User: What surface does this nanobody cover on its target, a toxin from Novosphingobium?

Target sequence: MLPAAMRLEQSRLAKADLESIFEYGLLHFGIDRVLAYLDHIEGRFQQLLTYPRSGRIEQDLSGTLYSTSCEAHRIYYELTDNTVVIVRVLHKSMDASRWIG

Starting binder sequence: QVQLVESGGGLVQAGGSLRLSCAASGYTLSDFNLGWFRQAPGKEREGVAAMVRIIDKALYADSVKGRFTISRDKGKNTVYLQMDSLKPEDTATYYCAAFGSGGGGGSVSQWGQGTQVTVSS

Predicted complex (target, then binder):
Amino acid sequence: MLPAAMRLEQSRLAKADLESIFEYGLLHFGIDRVLAYLDHIEGRFQQLLTYPRSGRIEQDLSGTLYSTSCEAHRIYYELTDNTVVIVRVLHKSMDASRWIG
Amino acid sequence: QVQLVESGGGLVQAGGSLRLSCAASGYTLSDFNLGWFRQAPGKEREGVAAMVRIIDKALYADSVKGRFTISRDKGKNTVYLQMDSLKPEDTATYYCAAFGSGGGGGSVSQWGQGTQVTVSS
């Protein structure tokens, strides 16, 4: 029997990040493309539930923070007991130190 | 067998309203991303509205925003599309879709058979 499944939670700011990705994608690319993009992000969240320590360790940021890339964005997350907490989903051009805090 | 069945299409005059329903059998809709798509003759199928699990709000194409509302009834395993202020350009076959198995790529896991919506001027 496998260990208990990891849970996925999103911070308030991560939820806002995903809404912004949708609004930007809808404006510039249309609903079909933004839905495919969000499906890729969801797929990466599911991979993190299976391999939670697969991300890059972010030593210059507060706490024990991990990140992994998905398309043009980088997903920043923390691990607690049984939970992957999505902290932010930031475009790769953004300075993470300014937006994570 | 897993199936999606659309209903509620028909002929309506411009400015009118229709409510489409999509009933699922063989699986639980809350486990999937859900969407409505449409295809007019001679055009490619396009997304209209969606409920994506990682976003707390419904998603809409610009052409229907403010006029269409997607919703679901978890107890009836059904998703709806309320279409208000209909225009002739909304004329199309409307399809319900379940997608987003977590594998990426945006592939639709299941399509319905479609229901025709015709908006006359």

Expert: It covers a mostly helical face, where hydrophobic target residues such as L18, F22, L35 and L38 lie among acidic ones, including E19, E23, D39 and E42. Numbering runs sequentially along each chain, not by an antibody scheme. All structures and binding outcomes here are computed predictions, not measurements.

User: What would you expect from changing the binder's I to L at position 54 and G to Q at 102?

Expert: Expect weaker binding, likely. In CDR2, L54 keeps isoleucine's contacts with target L18, L38, I41, E42 and F45 but loses the backbone hydrogen bond to Q10. Position 102, in CDR3, makes no lasting contact either way. Neither substitution can be blamed individually.

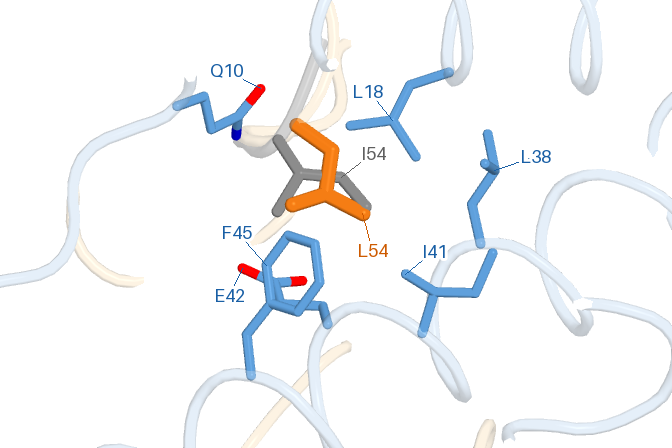
I to L at position 54 near target Q10, L38 and F45, with the old side chain gray, the new orange and target residues blue. Only one of the repeated predictions is pictured each time, with dashes for its possible hydrogen bonds; the text goes by what most predictions agree on, which may be fewer bonds.

User: Assess whether F to W at position 99 is likely to gain or lose affinity.

Expert: It is likely to gain affinity. In CDR3, phenylalanine only grazes target L35, whereas tryptophan rests against it. The larger ring probably covers more of that hydrophobic side chain. This variant becomes the parent sequence, the base for further substitutions.

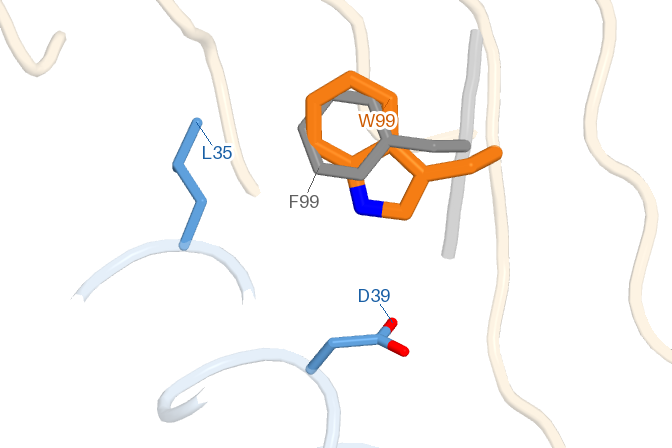
F to W at position 99, with target L35 and D39.

User: Does I to P at position 54 make the binder less effective?

Expert: Yes, it is predicted to be far less effective. Proline retains the Q10 bond and most of the packing but no longer reaches target I41. Binder N33 also loses its hydrogen bond to target E42, and binder K57 its salt bridge to E23. The short, rigid ring may both underfill the site and distort CDR2.

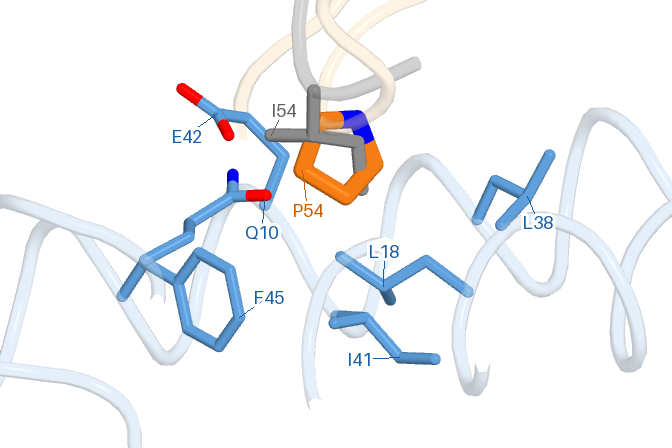
I to P at position 54, with target L38, I41 and F45.

User: Can N to D at position 33, with S to F at 101, out-bind the parent sequence?

Expert: Yes, in the prediction it can, although the contacts do not explain why. In CDR1, D33 gives up the hydrogen bond to target E42 and puts negative charge near both D39 and E42. In CDR3, F101 loses serine's hydrogen bonds to D39 and finds no stable partner. Both substitutions carry forward.

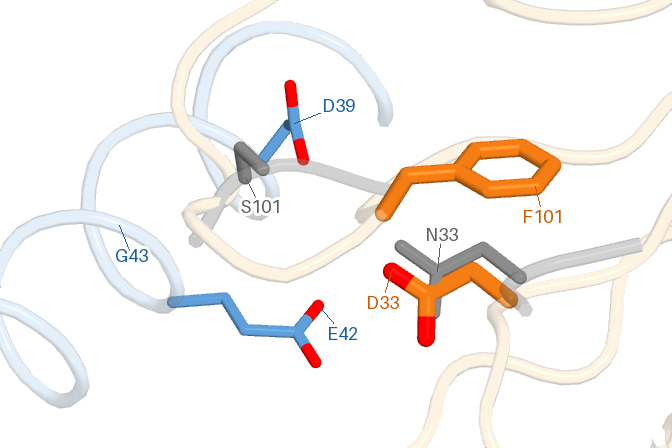
N to D at position 33 and S to F at 101, with target D39, E42 and G43.

User: What would you expect from K to R at position 57?

Expert: Expect roughly unchanged binding. Arginine preserves this CDR2 position's salt bridge to target E23, though it loses lysine's packing against E19. Either positive side chain seems to suit this acidic spot. The parent sequence keeps lysine.

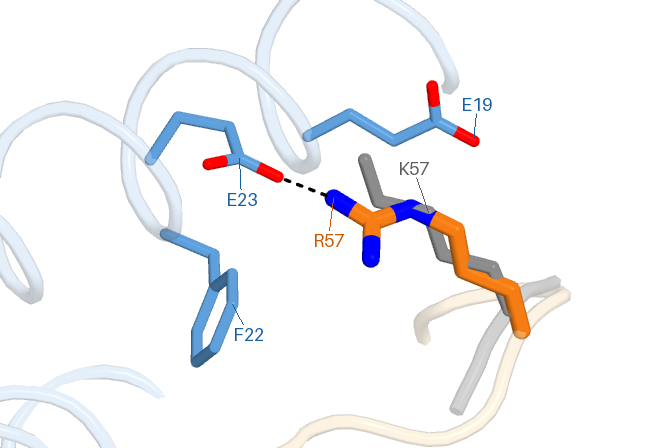
K to R at position 57, with target E19, F22 and E23.

User: Is affinity likely to rise or fall with K to R at position 57, A to T at 58 and G to E at 106?

Expert: It is likely to fall. R57 still pairs with target E23 and now leans on F22, while position 58 stays out of contact. In CDR3, E106 loses glycine's backbone hydrogen bond to target D39. Arginine alone is neutral, so the other changes are more suspect, perhaps especially the acid added near an acidic surface.

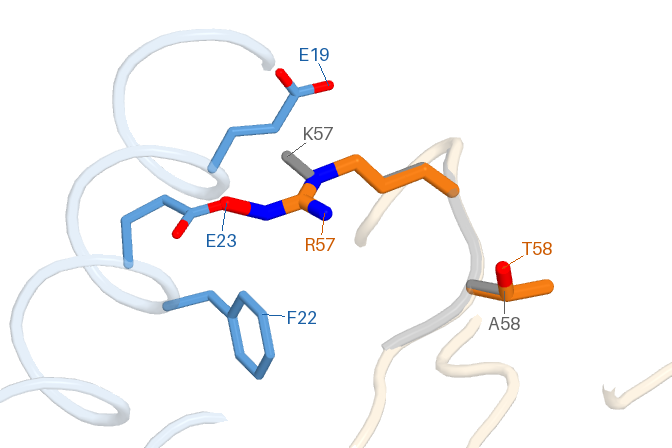
K to R at position 57 and A to T at 58, with target E19, F22 and E23.

User: Do D to R at position 33, G to A at 105 and G to S at 106 make the binder less effective?

Expert: Yes, far less effective by the prediction, which finds no reliable binding arrangement. In the parent sequence, G105 brushes target H40 and G106 bonds to D39. Arginine might seem a match for nearby D39 and E42, but its bulk, or the loss of two flexible glycines, could disrupt the fit. The cause is unresolved.

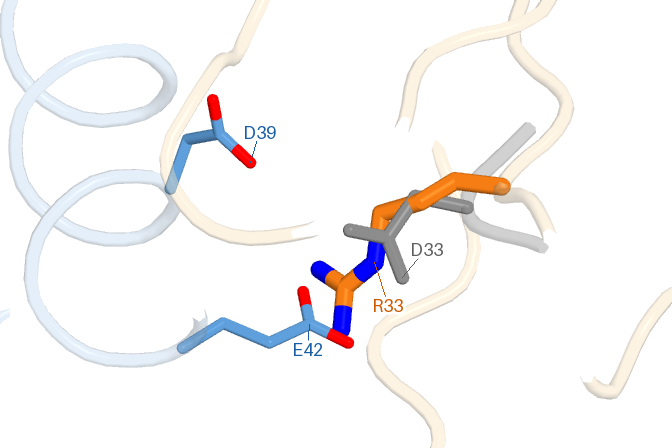
D to R at position 33 near target D39 and E42, with the variant overlaid on the earlier pose.

User: Can I to T at position 55 out-bind the parent sequence?

Expert: No, it is predicted to fall far short, and it cannot be placed on the target with confidence. Isoleucine in this CDR2 position nestles against target L18 and L38. Threonine is also branched but brings a hydroxyl, which probably suits those greasy neighbours poorly.

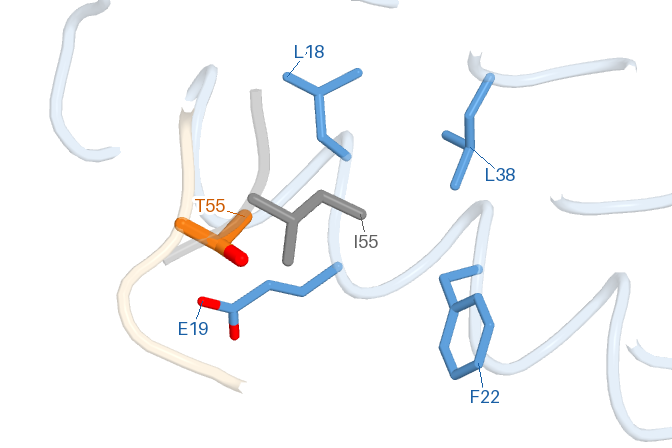
I to T at position 55 near target L18, F22 and L38, with the variant overlaid on the earlier pose.

User: What would you expect from K to R at position 57 with G to V at 100?

Expert: Expect much weaker binding, likely. R57 forms salt bridges to both target E19 and E23, and V100, like glycine, hardly meets D39. However, binder I55 loses target L38, and framework A61 loses target I31. Since arginine alone is tolerated, valine may be straining CDR3 and shifting the binder.

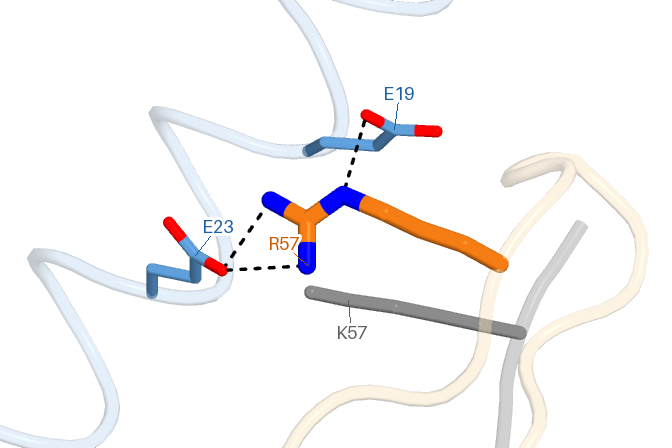
K to R at position 57, with target E19 and E23.

User: Assess whether K to R at position 57 with G to S at 104 gains or loses affinity.

Expert: It is likely to lose affinity. R57 again pairs with both glutamates, and binder A61 again leaves target I31. Neither glycine nor serine at 104 holds a contact, so any cost there may lie in loop shape. An extra salt bridge does not guarantee a better prediction.

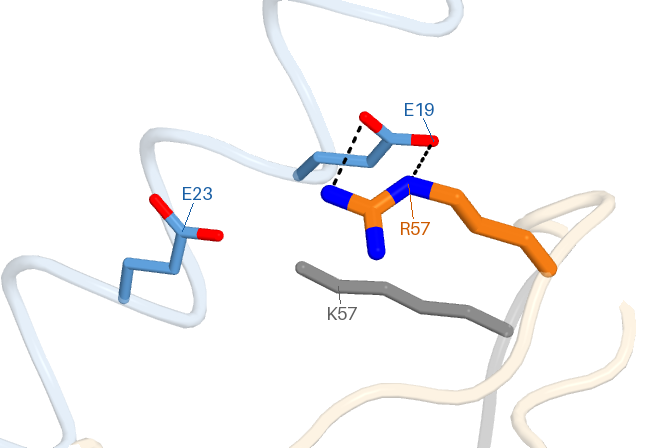
K to R at position 57 beside target E19 and E23.

User: Do D to Y at position 33, I to V at 55 and L to E at 59 make the binder less effective?

Expert: Yes, it is modelled as far less effective, and it docks differently. Y33 moves to target E19, F22 and E23, V55 has no lasting contact, and E59 lies against L26 and L27. Replacing the CDR2 leucine that rests on target F22 with a charge could upset the fit, but no substitution is isolated.

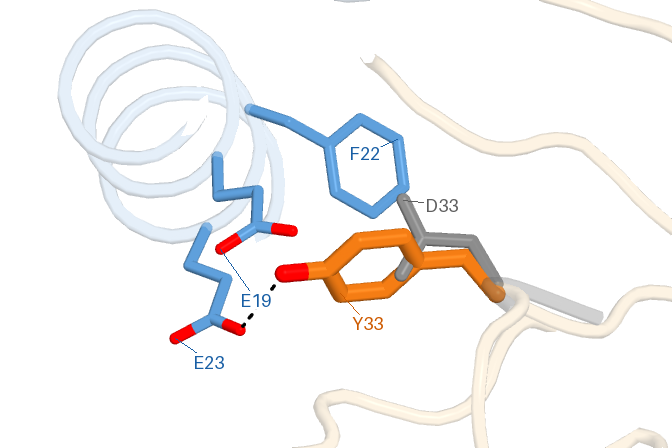
D to Y at position 33 near target E19, F22 and E23, with the old binder overlaid on the new pose.

User: Can R to W at position 53 out-bind the parent sequence?

Expert: No, it is predicted to fall short. Tryptophan touches target L8, E42 and F45 but cannot replace arginine's salt bridge to E42. Elsewhere in CDR2, I54 loses its bond to target Q10, and D56 its salt bridge to K15. The added packing apparently does not repay these polar losses.

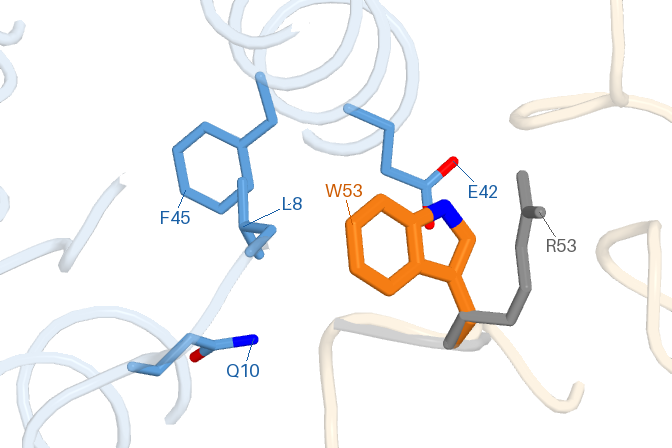
R to W at position 53, with target L8, Q10, E42 and F45.

User: What would you expect from R to K at position 53, I to V at 55 and G to L at 106?

Expert: Expect stronger binding, probably. K53 keeps the salt bridge to target E42. V55 stays hydrophobic, holding L38 and exchanging L18 for F22. L106 trades the backbone bond to D39 for packing on A36. Binder V52 also reaches target L38, and K57 switches its salt bridge from E23 to E19. The gain may reflect better overall packing, with no single substitution credited. All three enter the parent sequence.

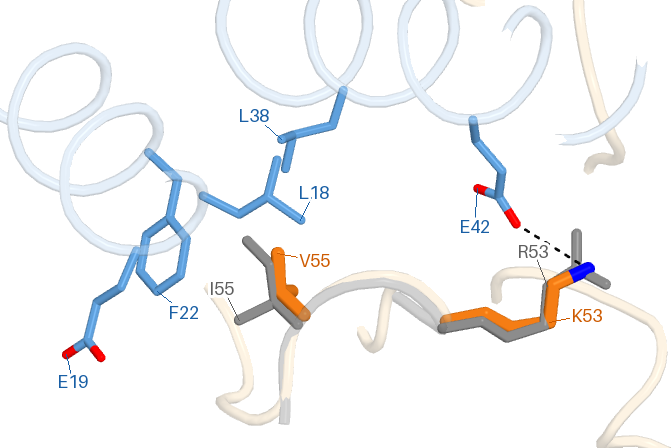
I to V at position 55 and R to K at 53, with target F22, L38 and E42.

User: Is affinity likely to rise or fall with V to I at position 52 and I to L at 54?

Expert: It is likely to fall sharply. I52 still touches target L38, and L54 keeps its contacts, Q10 included, while adding L18. But binder K53 loses its salt bridge to E42, V55 loses L38, and W99 loses L35. The reshaped side chains may displace their neighbours in a closely fitted patch.

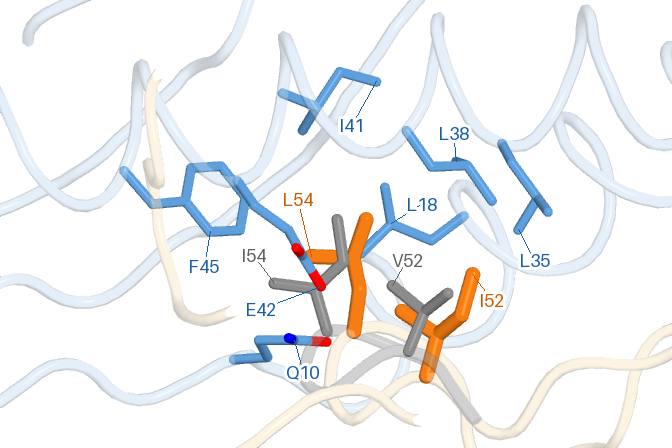
I to L at position 54 and V to I at 52, with target L18, L35, L38 and E42.

User: Does D back to N at position 33 make the binder less effective?

Expert: No, it is predicted to be about equally effective. Asparagine removes the like charge and restores the hydrogen bond to target E42, while binder L106 loses A36. The tie hints that F101 mattered more than D33 in their joint step, though the background now differs. D33 stays.

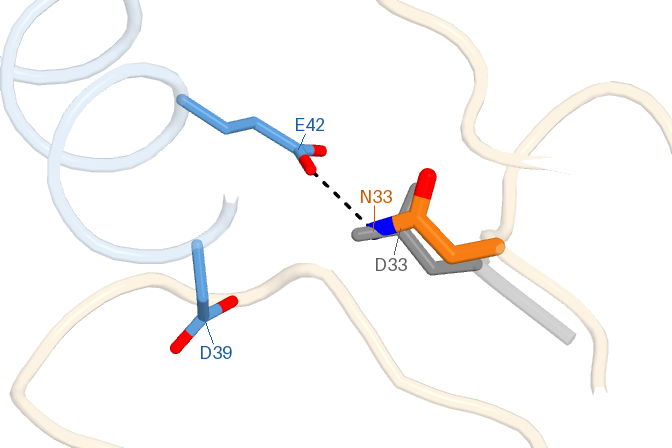
D to N at position 33, with target D39 and E42.

User: Can G to E at position 104, with L to K at 106, out-bind the parent sequence?

Expert: No, the prediction has it falling short. G104 now makes a backbone hydrogen bond to target H40, which glutamate loses, and lysine gives up leucine's contact with A36. Neither new charge finds a steady partner, so the pair seems to sacrifice contacts for little return.

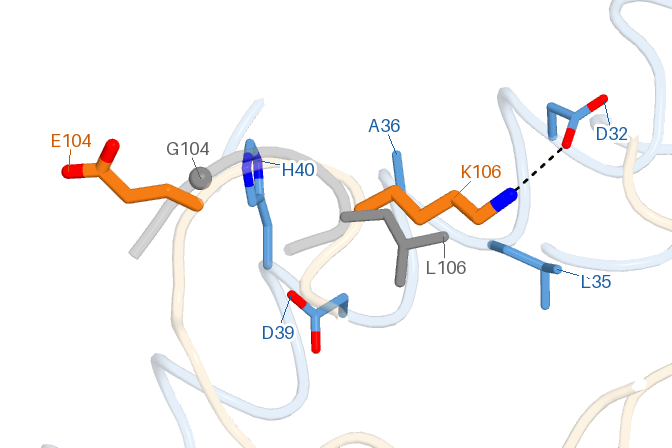
L to K at position 106 and G to E at 104, with target A36, D39 and H40.

User: Which design is best overall?

Expert: The one carrying D33, K53, V55, W99, F101 and L106. Its predicted binding is far better than the starting design's, and its interface is modelled with confidence.

Final sequence: QVQLVESGGGLVQAGGSLRLSCAASGYTLSDFDLGWFRQAPGKEREGVAAMVKIVDKALYADSVKGRFTISRDKGKNTVYLQMDSLKPEDTATYYCAAWGFGGGGLSVSQWGQGTQVTVSS

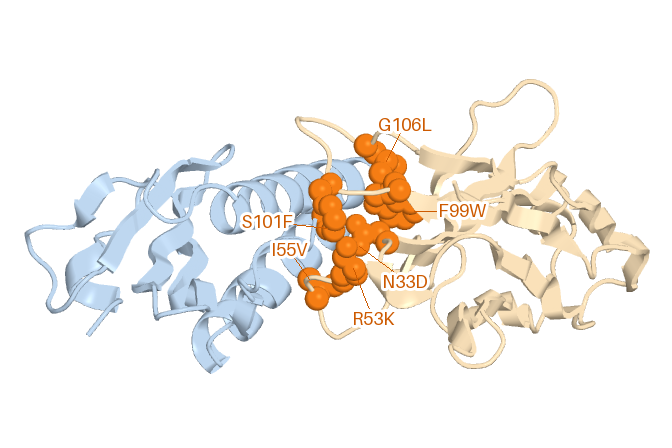
The final complex, with the target pale blue, the binder pale orange and side chains that differ from the start as orange spheres.

User: What does this target want from a binder?

Expert: The predictions favor a closely fitted hydrophobic CDR2: V52 on target L38, I54 against L38, I41 and F45, valine or isoleucine at 55 on L38, and L59 on F22 and L26. Positive side chains at binder 53 and 57 suit target E42 and the E19/E23 pair, while position 33 accepts aspartate or asparagine.

In CDR3, they favor W99 on target L35 and, as parts of combined substitutions, F101, which ends up against E42 and Q46, and L106 on A36. Binder glycines 102, 104 and 105 supply backbone hydrogen bonds to target D39 and H40.

They disfavor proline at 54, polar threonine at 55 and tryptophan in place of the charge at 53. With less certainty, because these changes come in combinations, they also argue against leucine at 54, a charge at 59 or 106, and replacing the glycines at 100, 102, 104 and 105.